The surface covered by this antibody Fv is the charged face of a helix, together with the neighbouring strands, in a DUF4177 domain-containing protein from Bacillota. Every structure and every effect on binding described here comes from computational prediction, not from measurement.

Target sequence: MFTYEFVDVELKGGLKAGKTDGFEHCKEVIVEKAKEGWELVQVVPVGNEKTGVYSIQKYTVIFKVEK

Starting design: VH: QVQLQQSGPRLVRPSQTLSLTCAISGDSLNANRVSWSWIRQSPSRGLEWLGRTLLRKNQYNDYAVSVKSRITVNPDTSRNQFTLQLNSVTPEDTALYYCARELSIGLTKFIDYWGQGTLVTVSS VL: QSALTQPASVSGSPGQSITISCTGTSSNVGYLNYLSWYQQHPDKAPKVLLYDVSKRPSGVSSRFSGSKSGNTASLTISGLQAEDQADYHCSSRATLSELVFGGGTKLTVL

Modelled complex:
């Protein structure tokens, strides 16, 4: 029996020193959750749906987890 | 309902190995979304996370850099317990030692259950 | 560095609101929600108050709230009560695998 887990990685760009971006953090999360036995399904960029200018607001990382 | 019961000696001589045991009731070592850790507290250092064991199909251990060369955390599934071994202790290792359950929710791990604490003194 | 900085002490009167700060780095507090708060009464083990910056586990009073701005997280205690006198610790992840705690804040209720 499986459940699905949704992990949001917020995208906070701009004035930071550029140490990591949101997608690089998604990769780190994927590796760490693999230790717990979570199976990666998909990484979904989630955009701003209400404006005329599309921009990515976050990434949602979708996992399949037994039990 | 989850309870963590600690045991082990409270006085250890310098250069010896500090060994503590944490017995788990109300949960299993290999339970989903949890891992099992040791944390210590002293007046000079505050709370220090020492390391964890994560037991699923595989065993993964993570240790704090400060103790990585001296620490071992071992799960014992047959007794539903996990142990701390800290080698080559000095008086700087005198502290109140806690075992703990780490709960993983989303991106966050936090400690939702703590053992009762064992004050370990390292002295000749 | 990944060290979490807290004031050594804060004080307040019953009924007031007080705030305890926890300052980290852009790679933890300032970027992601890797932050928890613990309350510790004398001679007791710590108890979790908040995780994921602002989320309360079941059984924790709504008087405890959390927020963050930039690299600083805040624990706010409203309607201060005598039993709130305790030590308060923030915690985050120094890496995805290693946890770190702040130095702790002693709250005195006057």

Binder residues are marked HC (heavy chain) or LC (light chain), and unmarked residues belong to the target. Numbering runs sequentially along each chain and follows no antibody scheme. At the start, HC L54, HC R56 and HC Y60 gather around K35 and E36, HC L107 rests on V7 and V29, and the light chain meets H25, E28 and E32. Each variant is made from, and compared with, the baseline, meaning the best design so far.

The first variant, HC N32->K, replaces an asparagine that only grazes E66 and K67. In this variant, the predicted interaction with the target is preserved, and the starting design remains the baseline. The lysine lies against K67 and hydrogen-bonds to the backbone of both residues. HC R33 loses its close packing against E5, which may offset the gain.

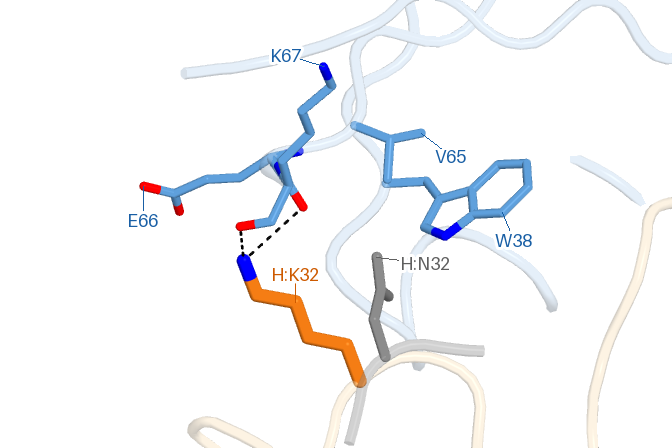
HC N32->K, with the old side chain in gray, the new one in orange, and target W38, V65, E66 and K67 in blue. Here and below, any dashes link polar atoms that lie close in one sampled model; the description keeps to bonds found in a majority of the models.

HC Y60->D and LC R93->D together replace a tyrosine resting on K35 and an arginine with no persistent target contact. The variant shows reduced predicted binding and is dropped. It cannot be placed reliably on the target, so its contacts are unknown. Losing the ring or adding negative charge near an acid-rich helix could be responsible, but the replacements are not separated.

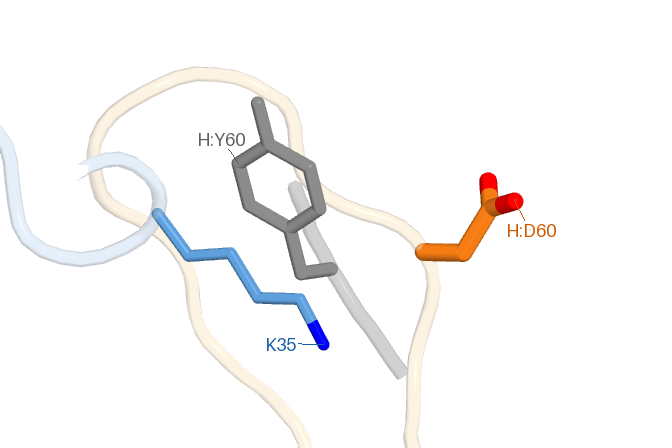
HC Y60->D beside target K35, with the variant laid onto the earlier design's pose.

LC S97->H replaces a serine in faint contact with E32. This variant is predicted to bind about as tightly as the baseline and is not kept. The histidine sits against E32 and hydrogen-bonds to it, while the salt bridge between HC D62 and K35 disappears, suggesting that one polar contact is traded for another.

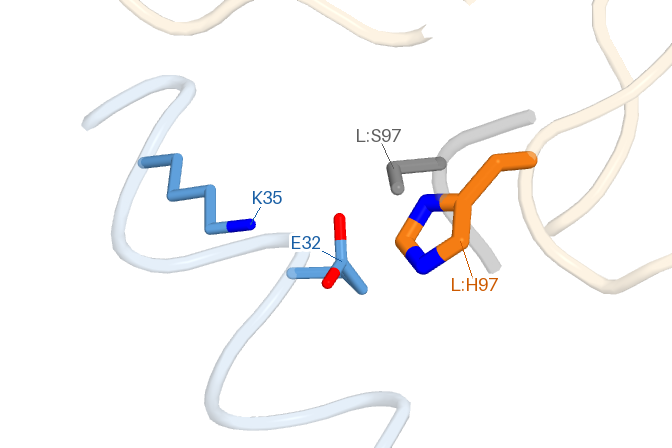
LC S97->H with target E32 and K35.

LC S97->I exchanges the same serine, at the edge of E32, for a hydrophobic residue. Relative to the baseline, it seems to leave modelled complex formation unaffected, and serine stays. The isoleucine also just brushes E32. Elsewhere, LC Y31 reaches K12 and G13 and LC L32 reaches E10, but HC R33 no longer packs against E5.

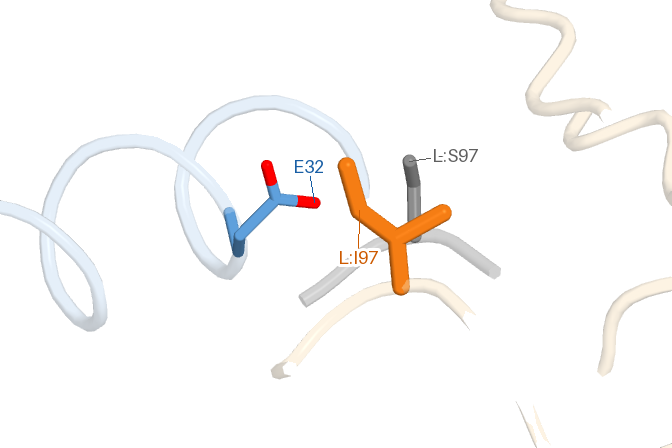
LC S97->I with target E32.

LC R93->K keeps the positive charge at a position lacking any consistent target contact. Carrying it, the computed complex appears as stable as the baseline, which is retained. The lysine finds no lasting partner either, and the salt bridge from HC D62 to K35 is lost without evident cost.

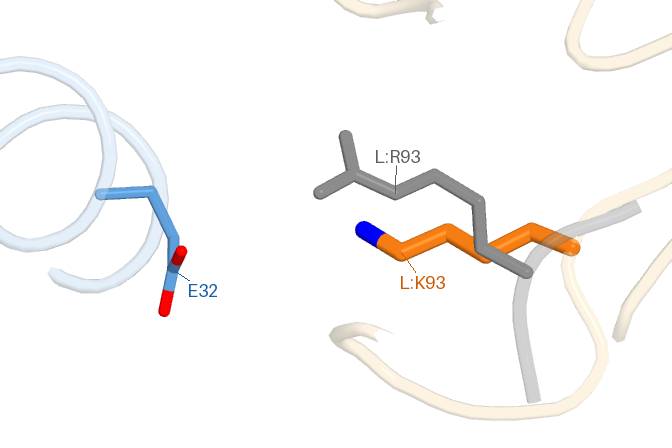
LC R93->K with target E32.

HC L54->E and LC L96->Y replace two leucines, the former lying against K35 and E36 and the latter against E28 and E32. In this variant, the predicted interaction is weakened, so both leucines stay. No dependable pose emerges. A carboxylate beside E36 may be repelled, or the tyrosine hydroxyl may fit poorly, and neither replacement can be blamed alone.

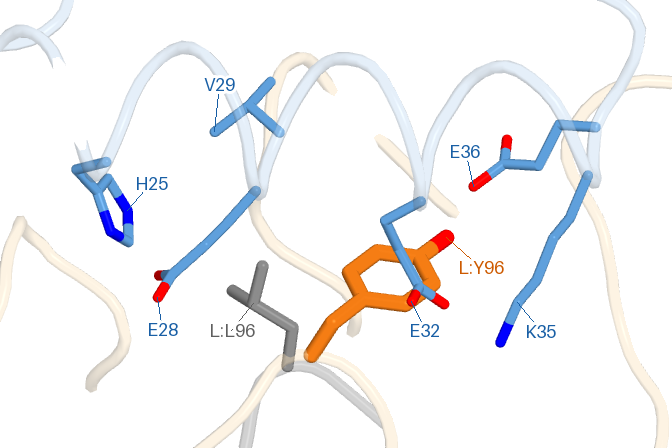
LC L96->Y with target H25, E28, V29, E32, K35 and E36, the variant laid onto the earlier design's pose.

HC N32->P puts proline in place of the asparagine that skims E66 and K67. The variant shows unchanged predicted binding and is set aside. Proline makes no stable contact, and HC R33 again loses its packing against E5. The asparagine therefore seems to contribute little here.

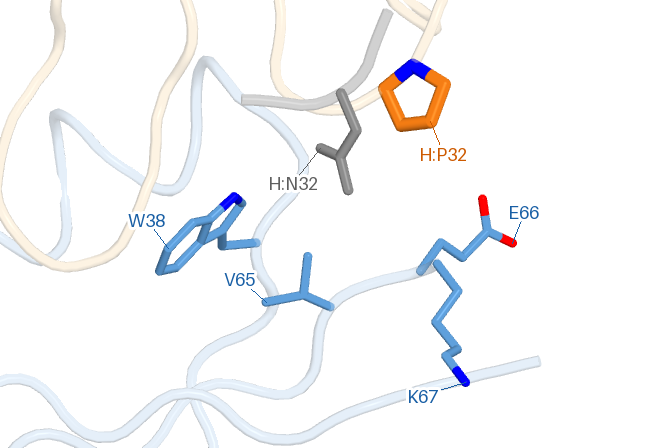
HC N32->P with target W38, V65, E66 and K67.

HC G106->A and LC L96->F enlarge a glycine whose backbone hydrogen-bonds to K33 and the leucine that covers E28 and E32. This variant is expected to bind about as tightly as the baseline, and neither replacement is carried forward. Alanine keeps the backbone bond, and phenylalanine adds V29 to the leucine's contacts, while the packing of HC R33 against E5 is lost. The extra bulk appears to be accommodated without net benefit.

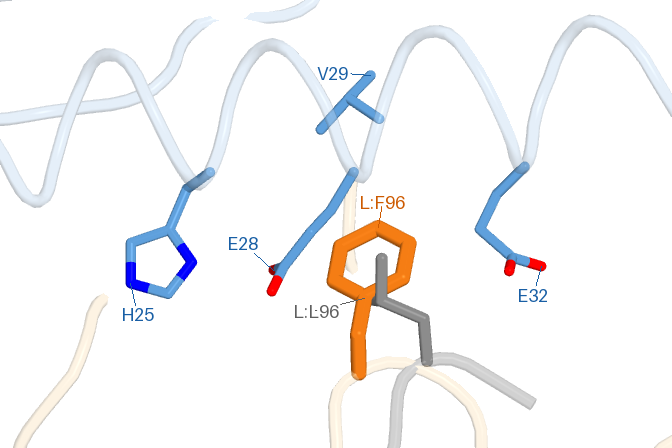
LC L96->F with target H25, E28, V29 and E32.

LC G30->R adds a long side chain where glycine has no regular contact with the target. Relative to the baseline, it seems to favor complex formation in the model, and the variant becomes the new baseline. The arginine lies against H25 and hydrogen-bonds to it. The pose also shifts, bringing hydrogen bonds between the HC G106 backbone and E5 and between LC Y34 and the D8 backbone. The gain plausibly comes from having a side chain that reaches H25, along with this repositioning.

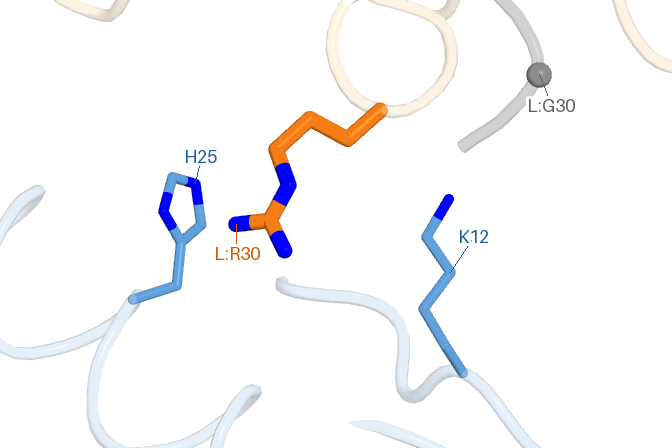
LC G30->R with target K12 and H25, the old binder laid onto the new pose.

LC Y34->R replaces the tyrosine that now hydrogen-bonds to the backbone of D8. With this replacement, the modelled complex appears as stable as the baseline, and tyrosine stays. Arginine also bonds to that backbone, suggesting that either side chain can serve, although the bond between HC G106 and E5 is lost.

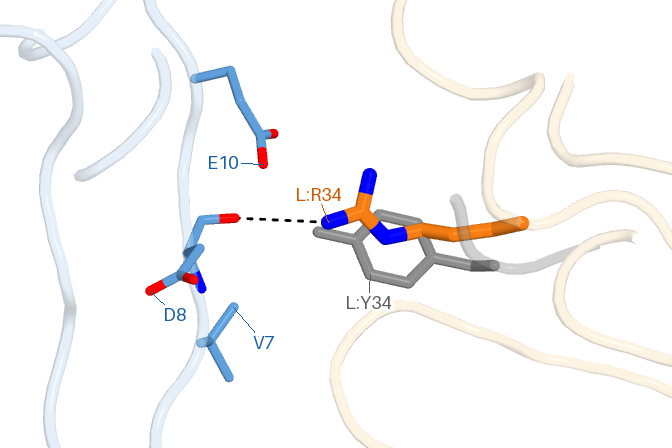
LC Y34->R with target V7, D8 and E10.

HC R33->Y and HC S35->I replace an arginine that lies against E5 in a salt bridge and a serine with no sustained contact. In this variant, the predicted interaction is strengthened, and both replacements enter the baseline. The tyrosine hydrogen-bonds to E5 and leans on W38, while the isoleucine meets E36. HC R52 gains a salt bridge to E32, though it also nears the like-charged K35, and HC S104 gains a hydrogen bond to K33. HC D62 loses its unfavorable closeness to E32, and the hydrogen bonds from HC N32 to the K67 backbone and from HC G106 to E5 disappear. Added nonpolar contact, with E5 still engaged, probably helps, but the credit belongs to the pair.

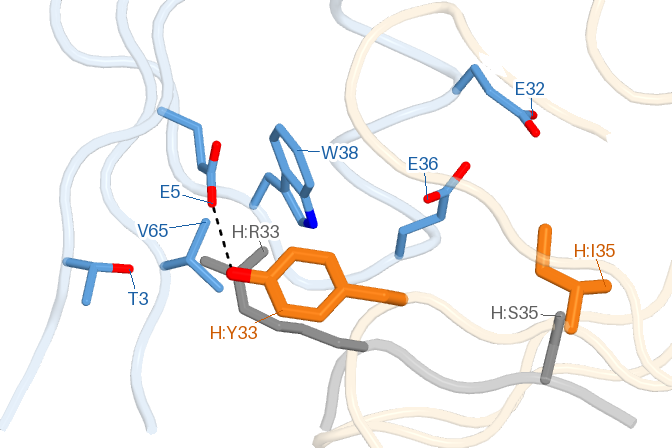
HC R33->Y and HC S35->I with target T3, E5, E32, E36, W38 and V65.

LC P57->L changes a proline that does not steadily engage the target. The variant shows unchanged computed binding and is not adopted. Leucine gains no contact, as expected for a position away from the interface.

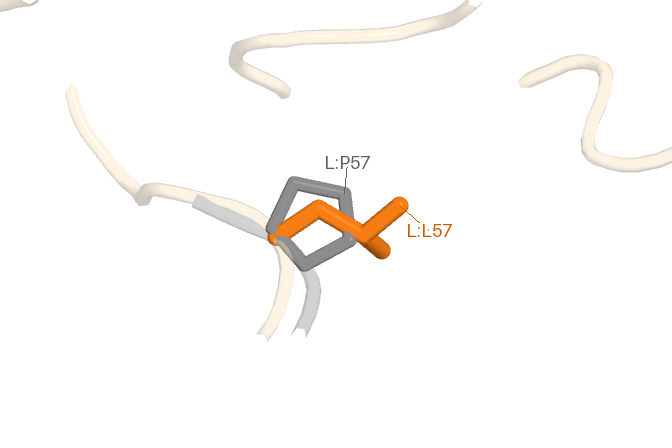
LC P57->L, with no target residue close enough to be drawn.

HC L54->Q puts a neutral polar residue in place of the leucine against K35 and E36. This variant is predicted to bind about as tightly as the baseline, so leucine remains. Glutamine keeps both contacts and hydrogen-bonds to the K35 backbone. HC R56 switches its hydrogen bond from the E36 backbone to that of E66, HC N32 loses its own bond to E66, and LC R30 loses its packing against H25. The site seems to accept an uncharged side chain of similar size, polar or not.

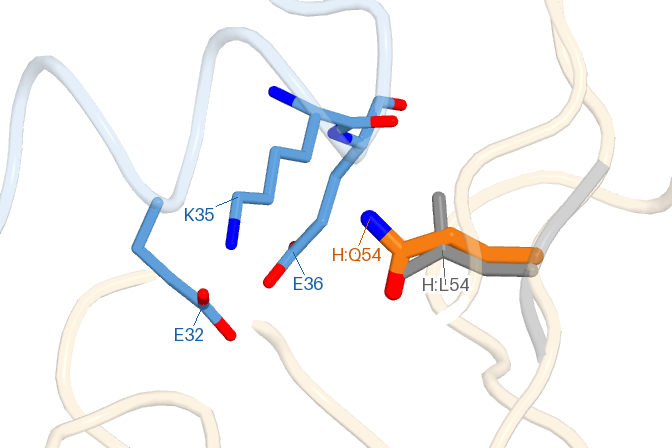
HC L54->Q with target E32, K35 and E36.

LC A94->W introduces a large ring where alanine has no lasting target contact. Relative to the baseline, it seems to leave predicted complex formation unaffected and is not kept. The tryptophan also finds no partner, presumably because the target is out of reach.

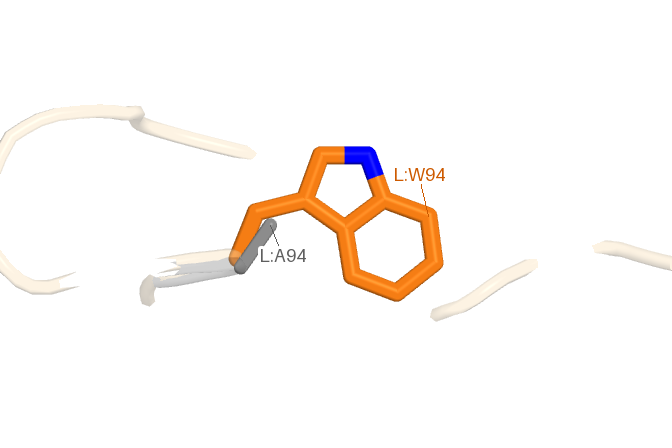
LC A94->W, with no target residue near enough to be shown.

LC R30->T exchanges the arginine lying against H25 for a short, neutral residue. Carrying threonine, the modelled complex appears as stable as the baseline, which keeps arginine. Threonine still touches H25, suggesting that this contact matters more than length or positive charge.

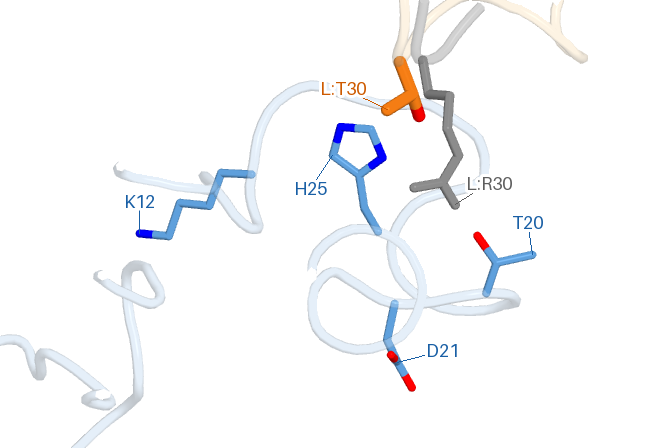
LC R30->T with target K12, T20, D21 and H25.

HC L103->V shortens a CDR-H3 residue with no persistent target contact. In this variant, the predicted interaction is strengthened, and valine joins the baseline. It makes no steady contact itself. HC Y33 now reaches V65, while HC K109 loses its packing against E32 and its salt bridges to E32 and E36. An indirect effect on loop shape is possible, but the contacts do not clearly explain the gain.

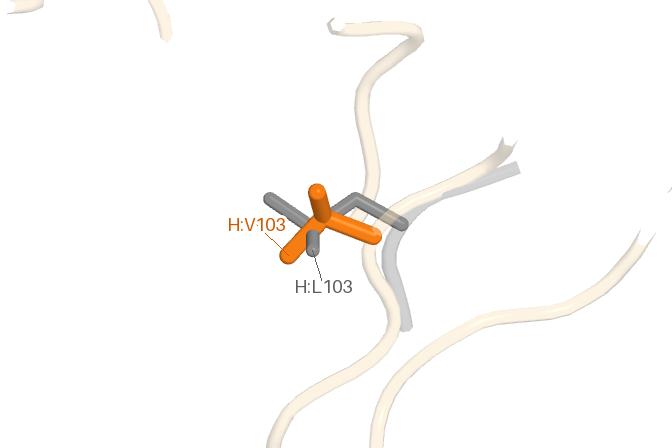
HC L103->V, with no target residue close enough to appear.

The best design combines LC G30->R, HC R33->Y, HC S35->I and HC L103->V. It is predicted to bind far better than the starting design, with moderate confidence in the modelled interface.

Final design: VH: QVQLQQSGPRLVRPSQTLSLTCAISGDSLNANYVIWSWIRQSPSRGLEWLGRTLLRKNQYNDYAVSVKSRITVNPDTSRNQFTLQLNSVTPEDTALYYCAREVSIGLTKFIDYWGQGTLVTVSS VL: QSALTQPASVSGSPGQSITISCTGTSSNVRYLNYLSWYQQHPDKAPKVLLYDVSKRPSGVSSRFSGSKSGNTASLTISGLQAEDQADYHCSSRATLSELVFGGGTKLTVL

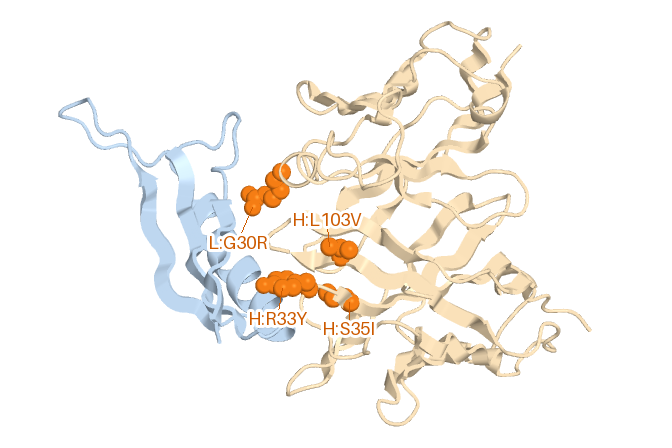
The whole final complex, with the target in pale blue, the binder in pale orange, and the side chains that differ from the start as orange spheres.

The predictions favor a binder that covers the helix from H25 to E36 with largely nonpolar contacts while supplying partners for its charges. LC L96 lies across H25, E28, V29 and E32, and HC L107 covers V7 and V29. HC I35, HC L54, HC R56 and HC Y60 surround K35 and E36. Salt bridges join HC R52 to E32 and HC D62 to K35, and both HC S104 and the HC G106 backbone hydrogen-bond to K33. Several of these positions are never varied, so their roles rest on the modelled structure alone.

At LC position 30, the predictions favor a side chain that reaches H25, whether arginine or threonine. They also favor HC Y33, whose hydroxyl serves E5 while its ring meets W38 and V65, in combination with HC I35, and they prefer valine to leucine at HC position 103. They disfavor HC Y60->D with LC R93->D, and HC L54->E with LC L96->Y, both of which add acidic residues opposite a glutamate-rich helix. Extra hydrogen bonds at the rim and added bulk away from the target bring no predicted advantage.